Substitutions in a nanobody directed at an Aeromonas phage tail assembly chaperone

Target, the chaperone or possibly one domain of it: MNNIDWSQKITPSMRAAEIAKSVRALRDSKLSESGWLVERHRDELEHLTSTALSAEQYVELQAYRQQLRDWPEQPGWPNIEMPSPPDWLALLLK

Starting nanobody (VHH): QVQLVESGGGLVQAGGSLRLSCAASGSTSGILAMGWYRQAPGKQRELVAAIFLSGNIEYADSVKGRFTLSRDNAKNTVYLQMNSLKPEDTAVYYCNVRGRNDYWGQGTQVTVSS

In silico complex, binder last:
Amino acid sequence: MNNIDWSQKITPSMRAAEIAKSVRALRDSKLSESGWLVERHRDELEHLTSTALSAEQYVELQAYRQQLRDWPEQPGWPNIEMPSPPDWLALLLK
Amino acid sequence: QVQLVESGGGLVQAGGSLRLSCAASGSTSGILAMGWYRQAPGKQRELVAAIFLSGNIEYADSVKGRFTLSRDNAKNTVYLQMNSLKPEDTAVYYCNVRGRNDYWGQGTQVTVSS
Repeated sequence: MNNIDWSQKITPSMRAAEIAKSVRALRDSKLSESGWLVERHRDELEHLTSTALSAEQYVELQAYRQQLRDWPEQPGWPNIEMPSPPDWLALLLK
Repeated sequence: QVQLVESGGGLVQAGGSLRLSCAASGSTSGILAMGWYRQAPGKQRELVAAIFLSGNIEYADSVKGRFTLSRDNAKNTVYLQMNSLKPEDTAVYYCNVRGRNDYWGQGTQVTVSS
């Protein structure tokens, strides 16, 4: 009764940790795939060139990225929906 | 990789019109801007017209009112309608696509005779 066969035991906390790791990796991927848009917009502003994104689109992009950063701190994480990108971003990267 | 196919250049008398087209194909996700630059012999390449993801269209001052840029989003194609052409518009016109990387067409010659 006191012998534990670790090869047969995957605890709820081990499953939860594996899920959290996977969900965090997906979040990090969404930050990575959208980061170049921030870099380009800032570069365009610094060089006094016209920006490809409107100011409103850039605000939406930054809000989405902040929501992604804050997502792991929300109640119920990782079992809650990931923040959605603005529609124009979803289409751009599709 | 993005491939650009340019067409529509040629020789035209002053006051005439030409329509350039540029179709983008390949990995076309992430296109932020499409447009045209031109370069005359011995001069620097200059922006002619560009359309951005924002919907904003920029024209060089020298072509405003004469040239019109339009885009067919379904085909990833831009068109440059060039009216009231002048000899000083003579140049090689290059399609430009901006996104994660920047891409350039091979160029098409526009020659405006006086």

The site combined a helical surface bearing target Trp36, Leu37 and Arg40, a loop from Ser50 to Ser54, and a C-terminal helix carrying Trp88 and Leu92. The nanobody reached it with all three complementarity-determining regions (CDRs). Residues are numbered sequentially along each chain, without an antibody numbering scheme. Every structure and effect on binding described here was computed, and none was measured. Each step was made on the running best, initially the starting nanobody, and compared with it.

The first step, G30I, replaced a CDR1 glycine whose backbone was hydrogen-bonded to that of target Leu92. Binding was predicted to be essentially unchanged, and the substitution was not kept. Ile30 lay against target Trp36 and Leu92, but its backbone bond was gone, as was one between binder Ser54 and target Ala52. New contacts, including some with target Ser50 and Thr51, may have offset these losses.

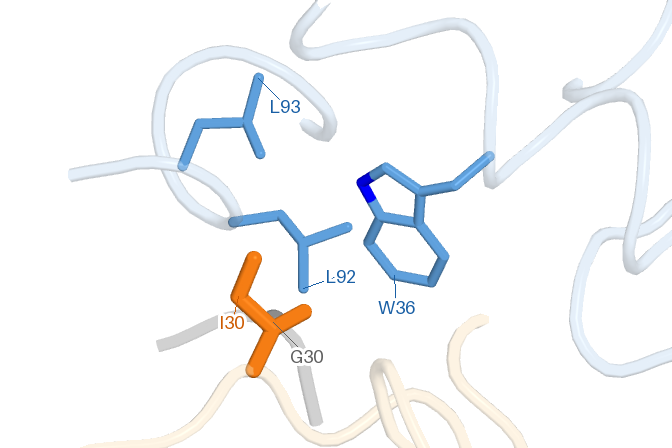
G30I beside target Trp36, Leu92 and Leu93, with the old side chain in gray, the new one in orange and target residues in blue. Only one of the repeated predictions is pictured each time, with dashes for its possible hydrogen bonds; a bond that most other predictions lack is treated as absent in the text.

R100S shortened a CDR3 arginine that rested against target Trp36. This was predicted to destabilize the complex severely. The variant could not be placed reliably on the target. An arginine can lay its long chain and positive charge across an indole ring, and serine presumably offered no equivalent.

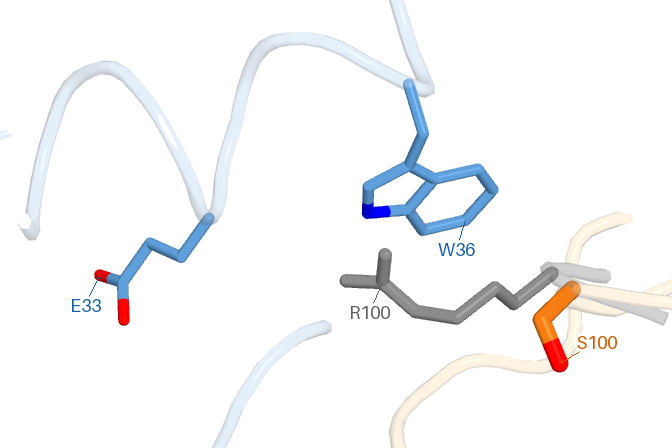
R100S, laid onto the earlier design's pose, with target Glu33 and Trp36.

In CDR2, E58H altered a glutamate that was hydrogen-bonded to target Ser50. The substitution was predicted to diminish binding. His58 made no consistent contact with the target, suggesting that the shorter, stiffer imidazole could not stand in for a flexible carboxylate.

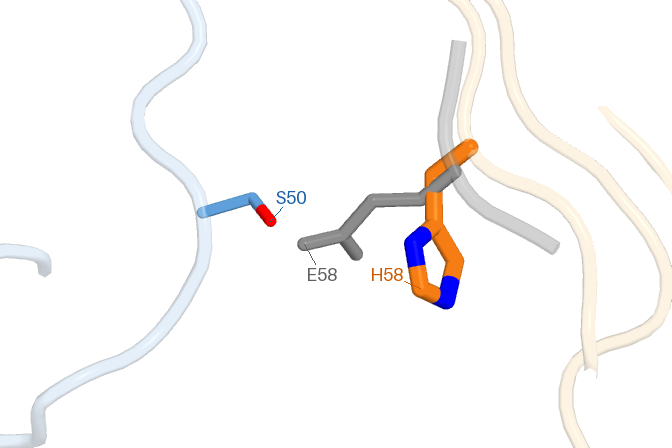
E58H with target Ser50.

S29T added a methyl group to a CDR1 serine that only grazed target Leu92, Leu93 and Lys94. Predicted binding stayed about the same, and serine was retained. Thr29 brushed Leu92 and Lys94 just as lightly, so the extra carbon probably found little to bury itself against.

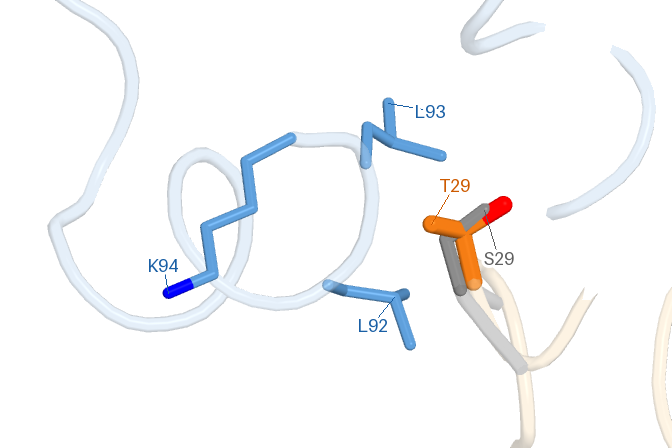
S29T near target Leu92, Leu93 and Lys94.

G99W introduced an indole at a CDR3 glycine whose backbone was hydrogen-bonded to target Arg40. A steep fall in binding was predicted, and no dependable binding geometry emerged. The ring may have lacked room, or the loop may have needed a backbone shape that glycine adopts most easily.

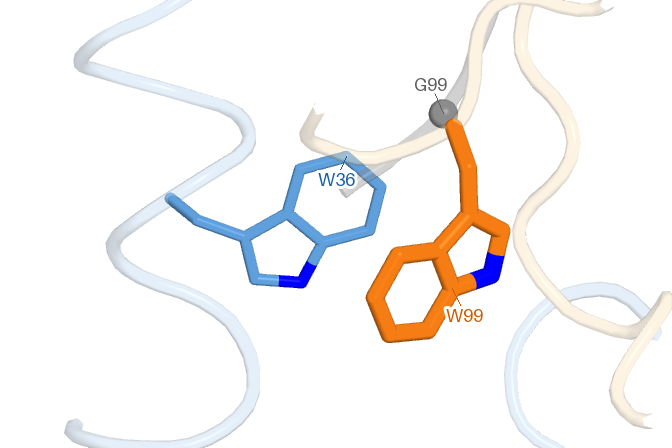
G99W, laid onto the earlier design's pose, with target Trp36.

F52N exchanged a CDR2 phenylalanine, which lay against target Ser50 and Ala52, for a small polar residue. The predicted stability of the complex hardly moved, and the substitution was set aside. Asn52 only skimmed Ala52, while binder Leu53 and Ser54 lost some of their hold on the target loop. These losses did not account for the neutral result, which suggested that the aromatic ring was dispensable.

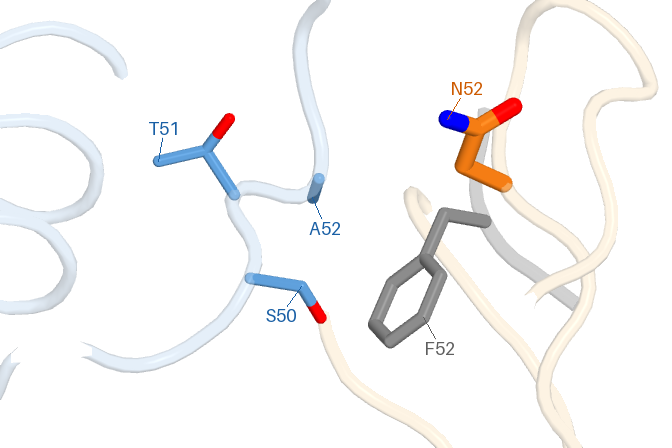
F52N with target Ser50, Thr51 and Ala52.

R100L placed a hydrophobic side chain where binder Arg100 met target Trp36. It was predicted to diminish binding sharply, and the model gave no trustworthy placement. Since neither serine nor leucine could replace it, arginine probably contributed through its length or its charge, perhaps aided by the nearby target Glu33.

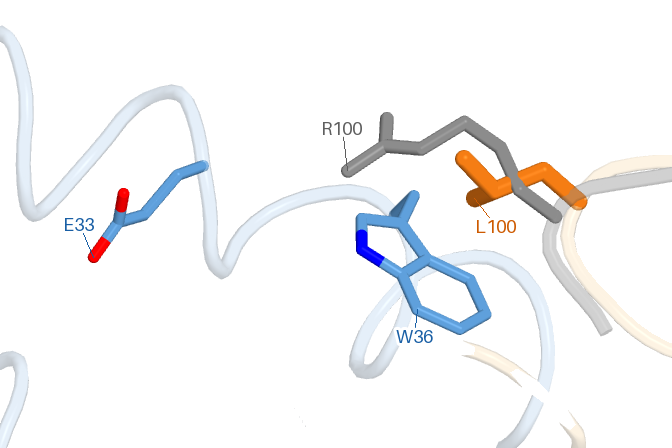
R100L, laid onto the earlier design's pose, with target Glu33 and Trp36.

R98H changed a CDR3 arginine that made only glancing contact with target Arg40. The complex was predicted to be strongly destabilized, and the nanobody had no well-defined position on the target. The slight original contact did little to explain so large an effect, although histidine may have been too short to engage this part of the helix.

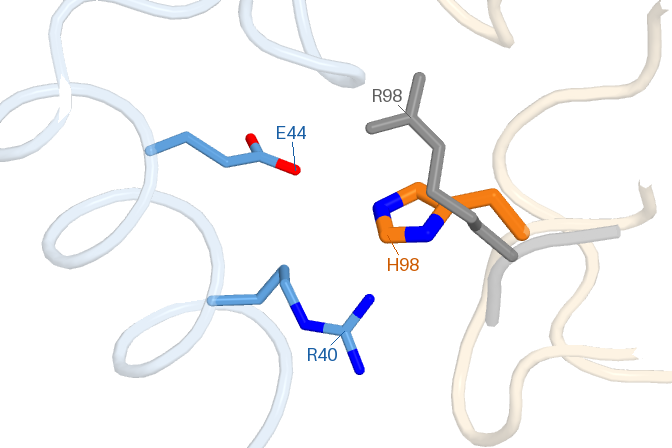
R98H with target Arg40 and Glu44.

R98Y put a phenol ring in place of the same arginine, at the fringe of target Arg40. This step was predicted to boost binding and became the running best. Tyr98 lay along target Arg40 and Glu44 and formed a hydrogen bond to Glu44. Its ring and terminal hydroxyl appeared well matched to that pair of long, charged side chains. The gain came even though Arg40 lost its contact with binder Leu32 and its salt bridge to binder Asp102 in this model.

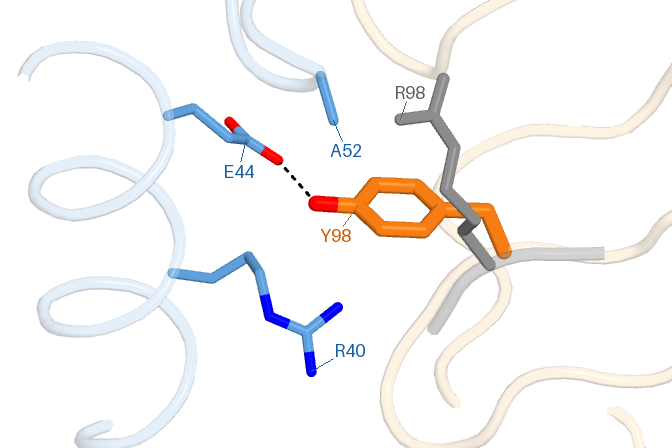
R98Y with target Arg40, Glu44 and Ala52.

On the R98Y background, L53F enlarged a CDR2 leucine that sat among target Leu53, Trp88 and Leu92. The step was predicted to destabilize the complex greatly, and no reliable arrangement of the two proteins was found. A phenyl ring would ordinarily suit such hydrophobic neighbors, so the earlier contacts gave no clear explanation.

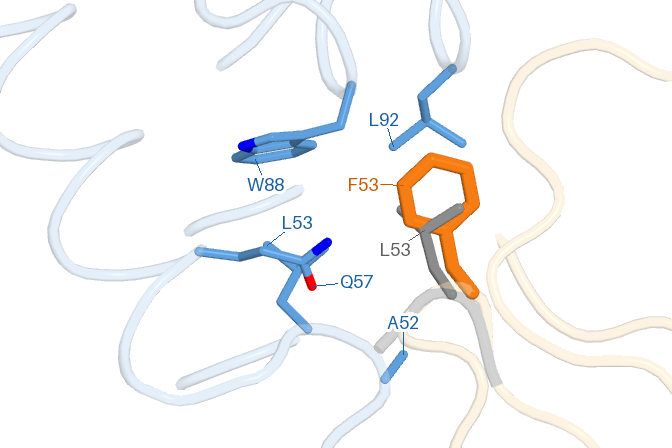
L53F with target Ala52, Leu53, Gln57, Trp88 and Leu92.

S54A removed the hydroxyl from a CDR2 serine that touched target Leu53 and Ser54 and shared a backbone hydrogen bond with target Ala52. Predicted binding dropped heavily, and the variant could not be positioned with any certainty. Alanine can make the same backbone bond, so the contacts left the result unexplained. The hydroxyl may have helped to shape the CDR2 turn.

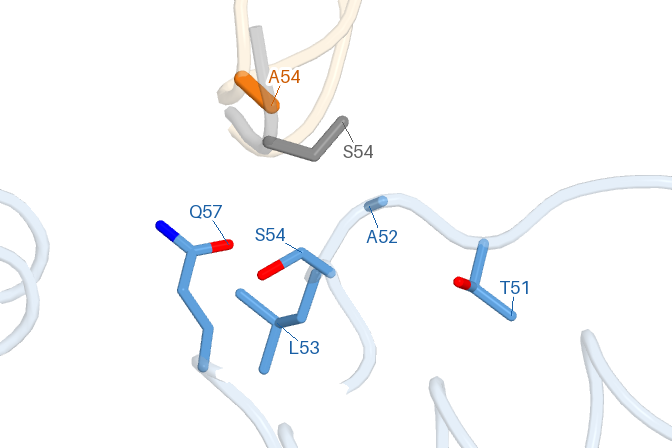
S54A with target Thr51, Ala52, Leu53, Ser54 and Gln57.

F52L substituted an aliphatic side chain for the binder ring lying against target Ser50 and Ala52. It was predicted to stabilize the complex, making F52L+R98Y the running best. Leu52 kept the contact with Ala52, and binder Glu58 now nestled against Ser50. Leucine may have covered the small alanine adequately while leaving Glu58 more room to approach.

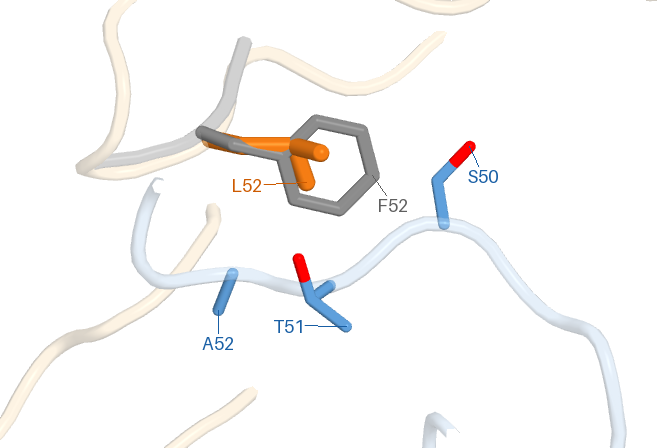
F52L with target Ser50, Thr51 and Ala52.

G30I was then made on F52L+R98Y, where binder Gly30 still formed its backbone bond to target Leu92. Here it was predicted to diminish binding substantially. Ile30 touched target Trp36, Leu37, Leu92 and Leu93, but the backbone bond disappeared and binder Leu32 lost contact with Leu92. Isoleucine may have competed with Leu32 for that surface. The contrast with the first step showed that the predicted effect of a substitution could depend on its background.

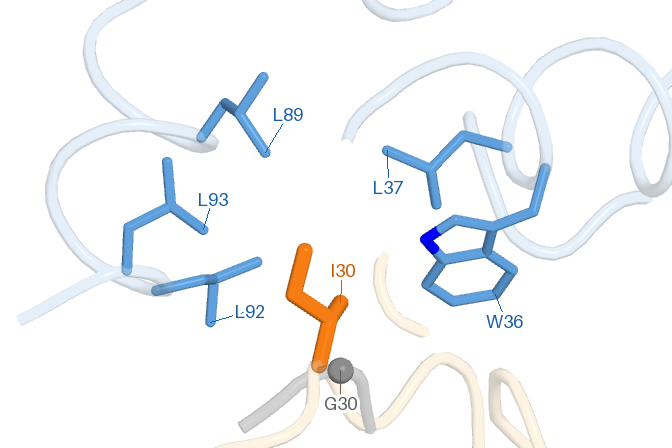
G30I with target Trp36, Leu37, Leu89, Leu92 and Leu93.

Y98W replaced the binder tyrosine that, in the running best, lay against target Arg40 and Glu44 and was hydrogen-bonded to both. A large destabilization of the complex was predicted. Trp98 touched target Arg40 and Ala52 but no longer engaged Glu44. Binder Glu58 also lost its close packing with target Ser50, and a new backbone bond from binder Leu53 to target Gln57 did not compensate. Together with R98H, this suggested that tyrosine's reach and hydroxyl mattered more than aromatic character alone.

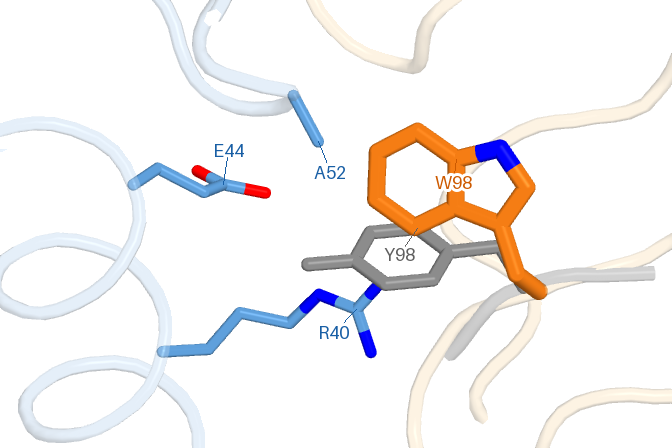
Y98W with target Arg40, Glu44 and Ala52.

L53D introduced a carboxylate at the binder leucine that contacted target Leu53, Trp88 and Leu92 and bonded through its backbone to target Ala52. This was predicted to diminish binding drastically. Asp53 formed a hydrogen bond to target Gln57 but gave up all the original contacts. Binder Leu32 and Ser54 lost contacts too, including the backbone bond from Ser54 to Ala52. A short, charged side chain was probably ill suited to this hydrophobic patch.

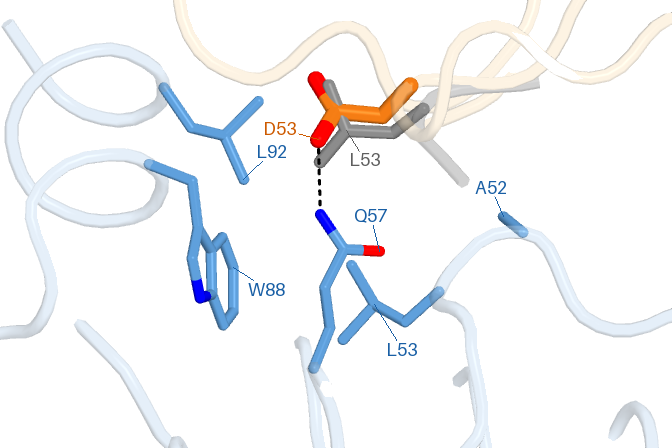
L53D with target Ala52, Leu53, Gln57, Trp88 and Leu92.

L52V shortened the binder leucine resting on target Ala52. The substitution was predicted to destabilize the complex. Val52 still touched Ala52, but binder Ser54 lost its backbone bond to that residue and its contact with target Ser54, and binder Glu58 fitted less closely against target Ser50. Branching next to the backbone may have shifted CDR2 relative to the target loop.

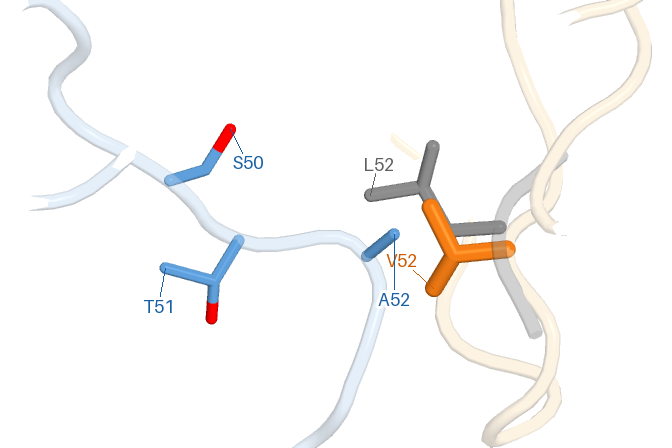
L52V with target Ser50, Thr51 and Ala52.

L32K placed a lysine at the CDR1 leucine surrounded by target Trp36, Leu37, Ala52 and Leu92. The complex was predicted to be far less stable, and no credible bound arrangement was obtained. Burying a positive charge among nonpolar residues, close to target Arg40, was the likely cost.

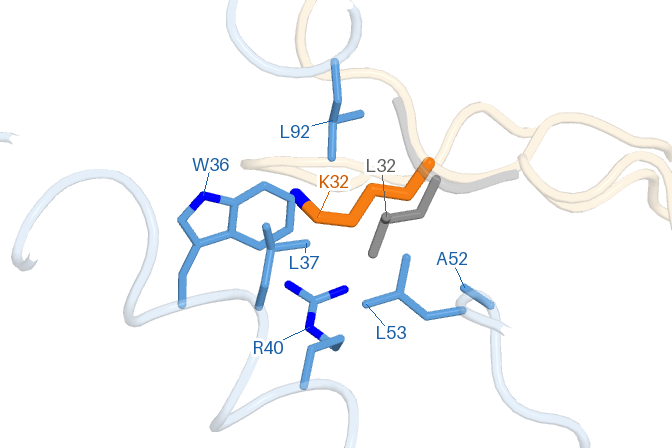
L32K, laid onto the earlier design's pose, with target Trp36, Leu37, Arg40, Ala52, Leu53 and Leu92.

L53W put an indole at the binder leucine that met target Leu53, Trp88 and Leu92 and was backbone-bonded to target Ala52. It was predicted to boost binding and became the running best. Trp53 preserved all of those interactions and extended to target Leu91. Binder Leu32 gained contact with target Leu53, and binder Ser29 formed hydrogen bonds to the backbone of target Leu93 and Lys94. The indole probably covered the hydrophobic patch more completely. Because phenylalanine had fared poorly, albeit before F52L was introduced, the benefit could not be ascribed simply to a larger aromatic side chain.

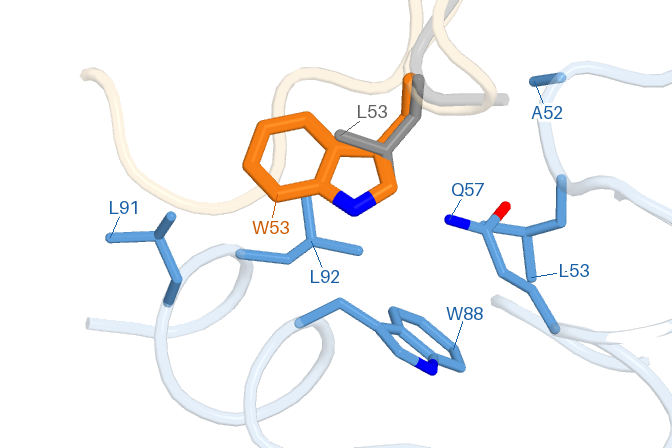
L53W with target Ala52, Leu53, Gln57, Trp88, Leu91 and Leu92.

The best design overall was F52L+L53W+R98Y, which was predicted to bind far better than the starting nanobody, with moderate confidence in the modelled interface. In its model, target Arg40 again touched binder Leu32 and formed the salt bridge with binder Asp102.

Final nanobody: QVQLVESGGGLVQAGGSLRLSCAASGSTSGILAMGWYRQAPGKQRELVAAILWSGNIEYADSVKGRFTLSRDNAKNTVYLQMNSLKPEDTAVYYCNVYGRNDYWGQGTQVTVSS

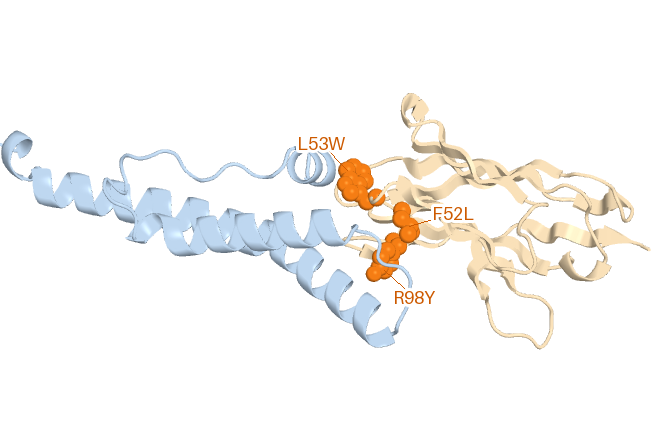
The whole final complex, with the target in pale blue, the binder in pale orange and the side chains that differ from the start as orange spheres.

For this target, the predictions favored nonpolar side chains over the hydrophobic surface: binder Leu32 against target Trp36, Leu37 and Leu92, and binder Trp53 against target Leu53, Trp88, Leu91 and Leu92. Along the target loop, they favored binder Leu52 beside Ala52, backbone bonds from binder Trp53 and Ser54 to that alanine, and binder Glu58 as a partner for Ser50. On the helix, they favored binder Tyr98 spanning target Arg40 and Glu44, with binder Arg100 against Trp36. Glycine was preferred at binder positions 30 and 99, whose backbones bonded to target Leu92 and Arg40, respectively, while position 29 tolerated serine or threonine in the starting design.

The predictions argued against lysine at binder position 32, aspartate at 53, bulk at 99 and, in the improved background, isoleucine at 30. They also disfavored removing the Ser54 hydroxyl or replacing Glu58 or Arg100 with the shorter residues tried. Chemical resemblance was an unreliable guide, since valine at 52, phenylalanine at 53, and histidine or tryptophan at 98 were all predicted to diminish binding despite their likeness to the favored residues.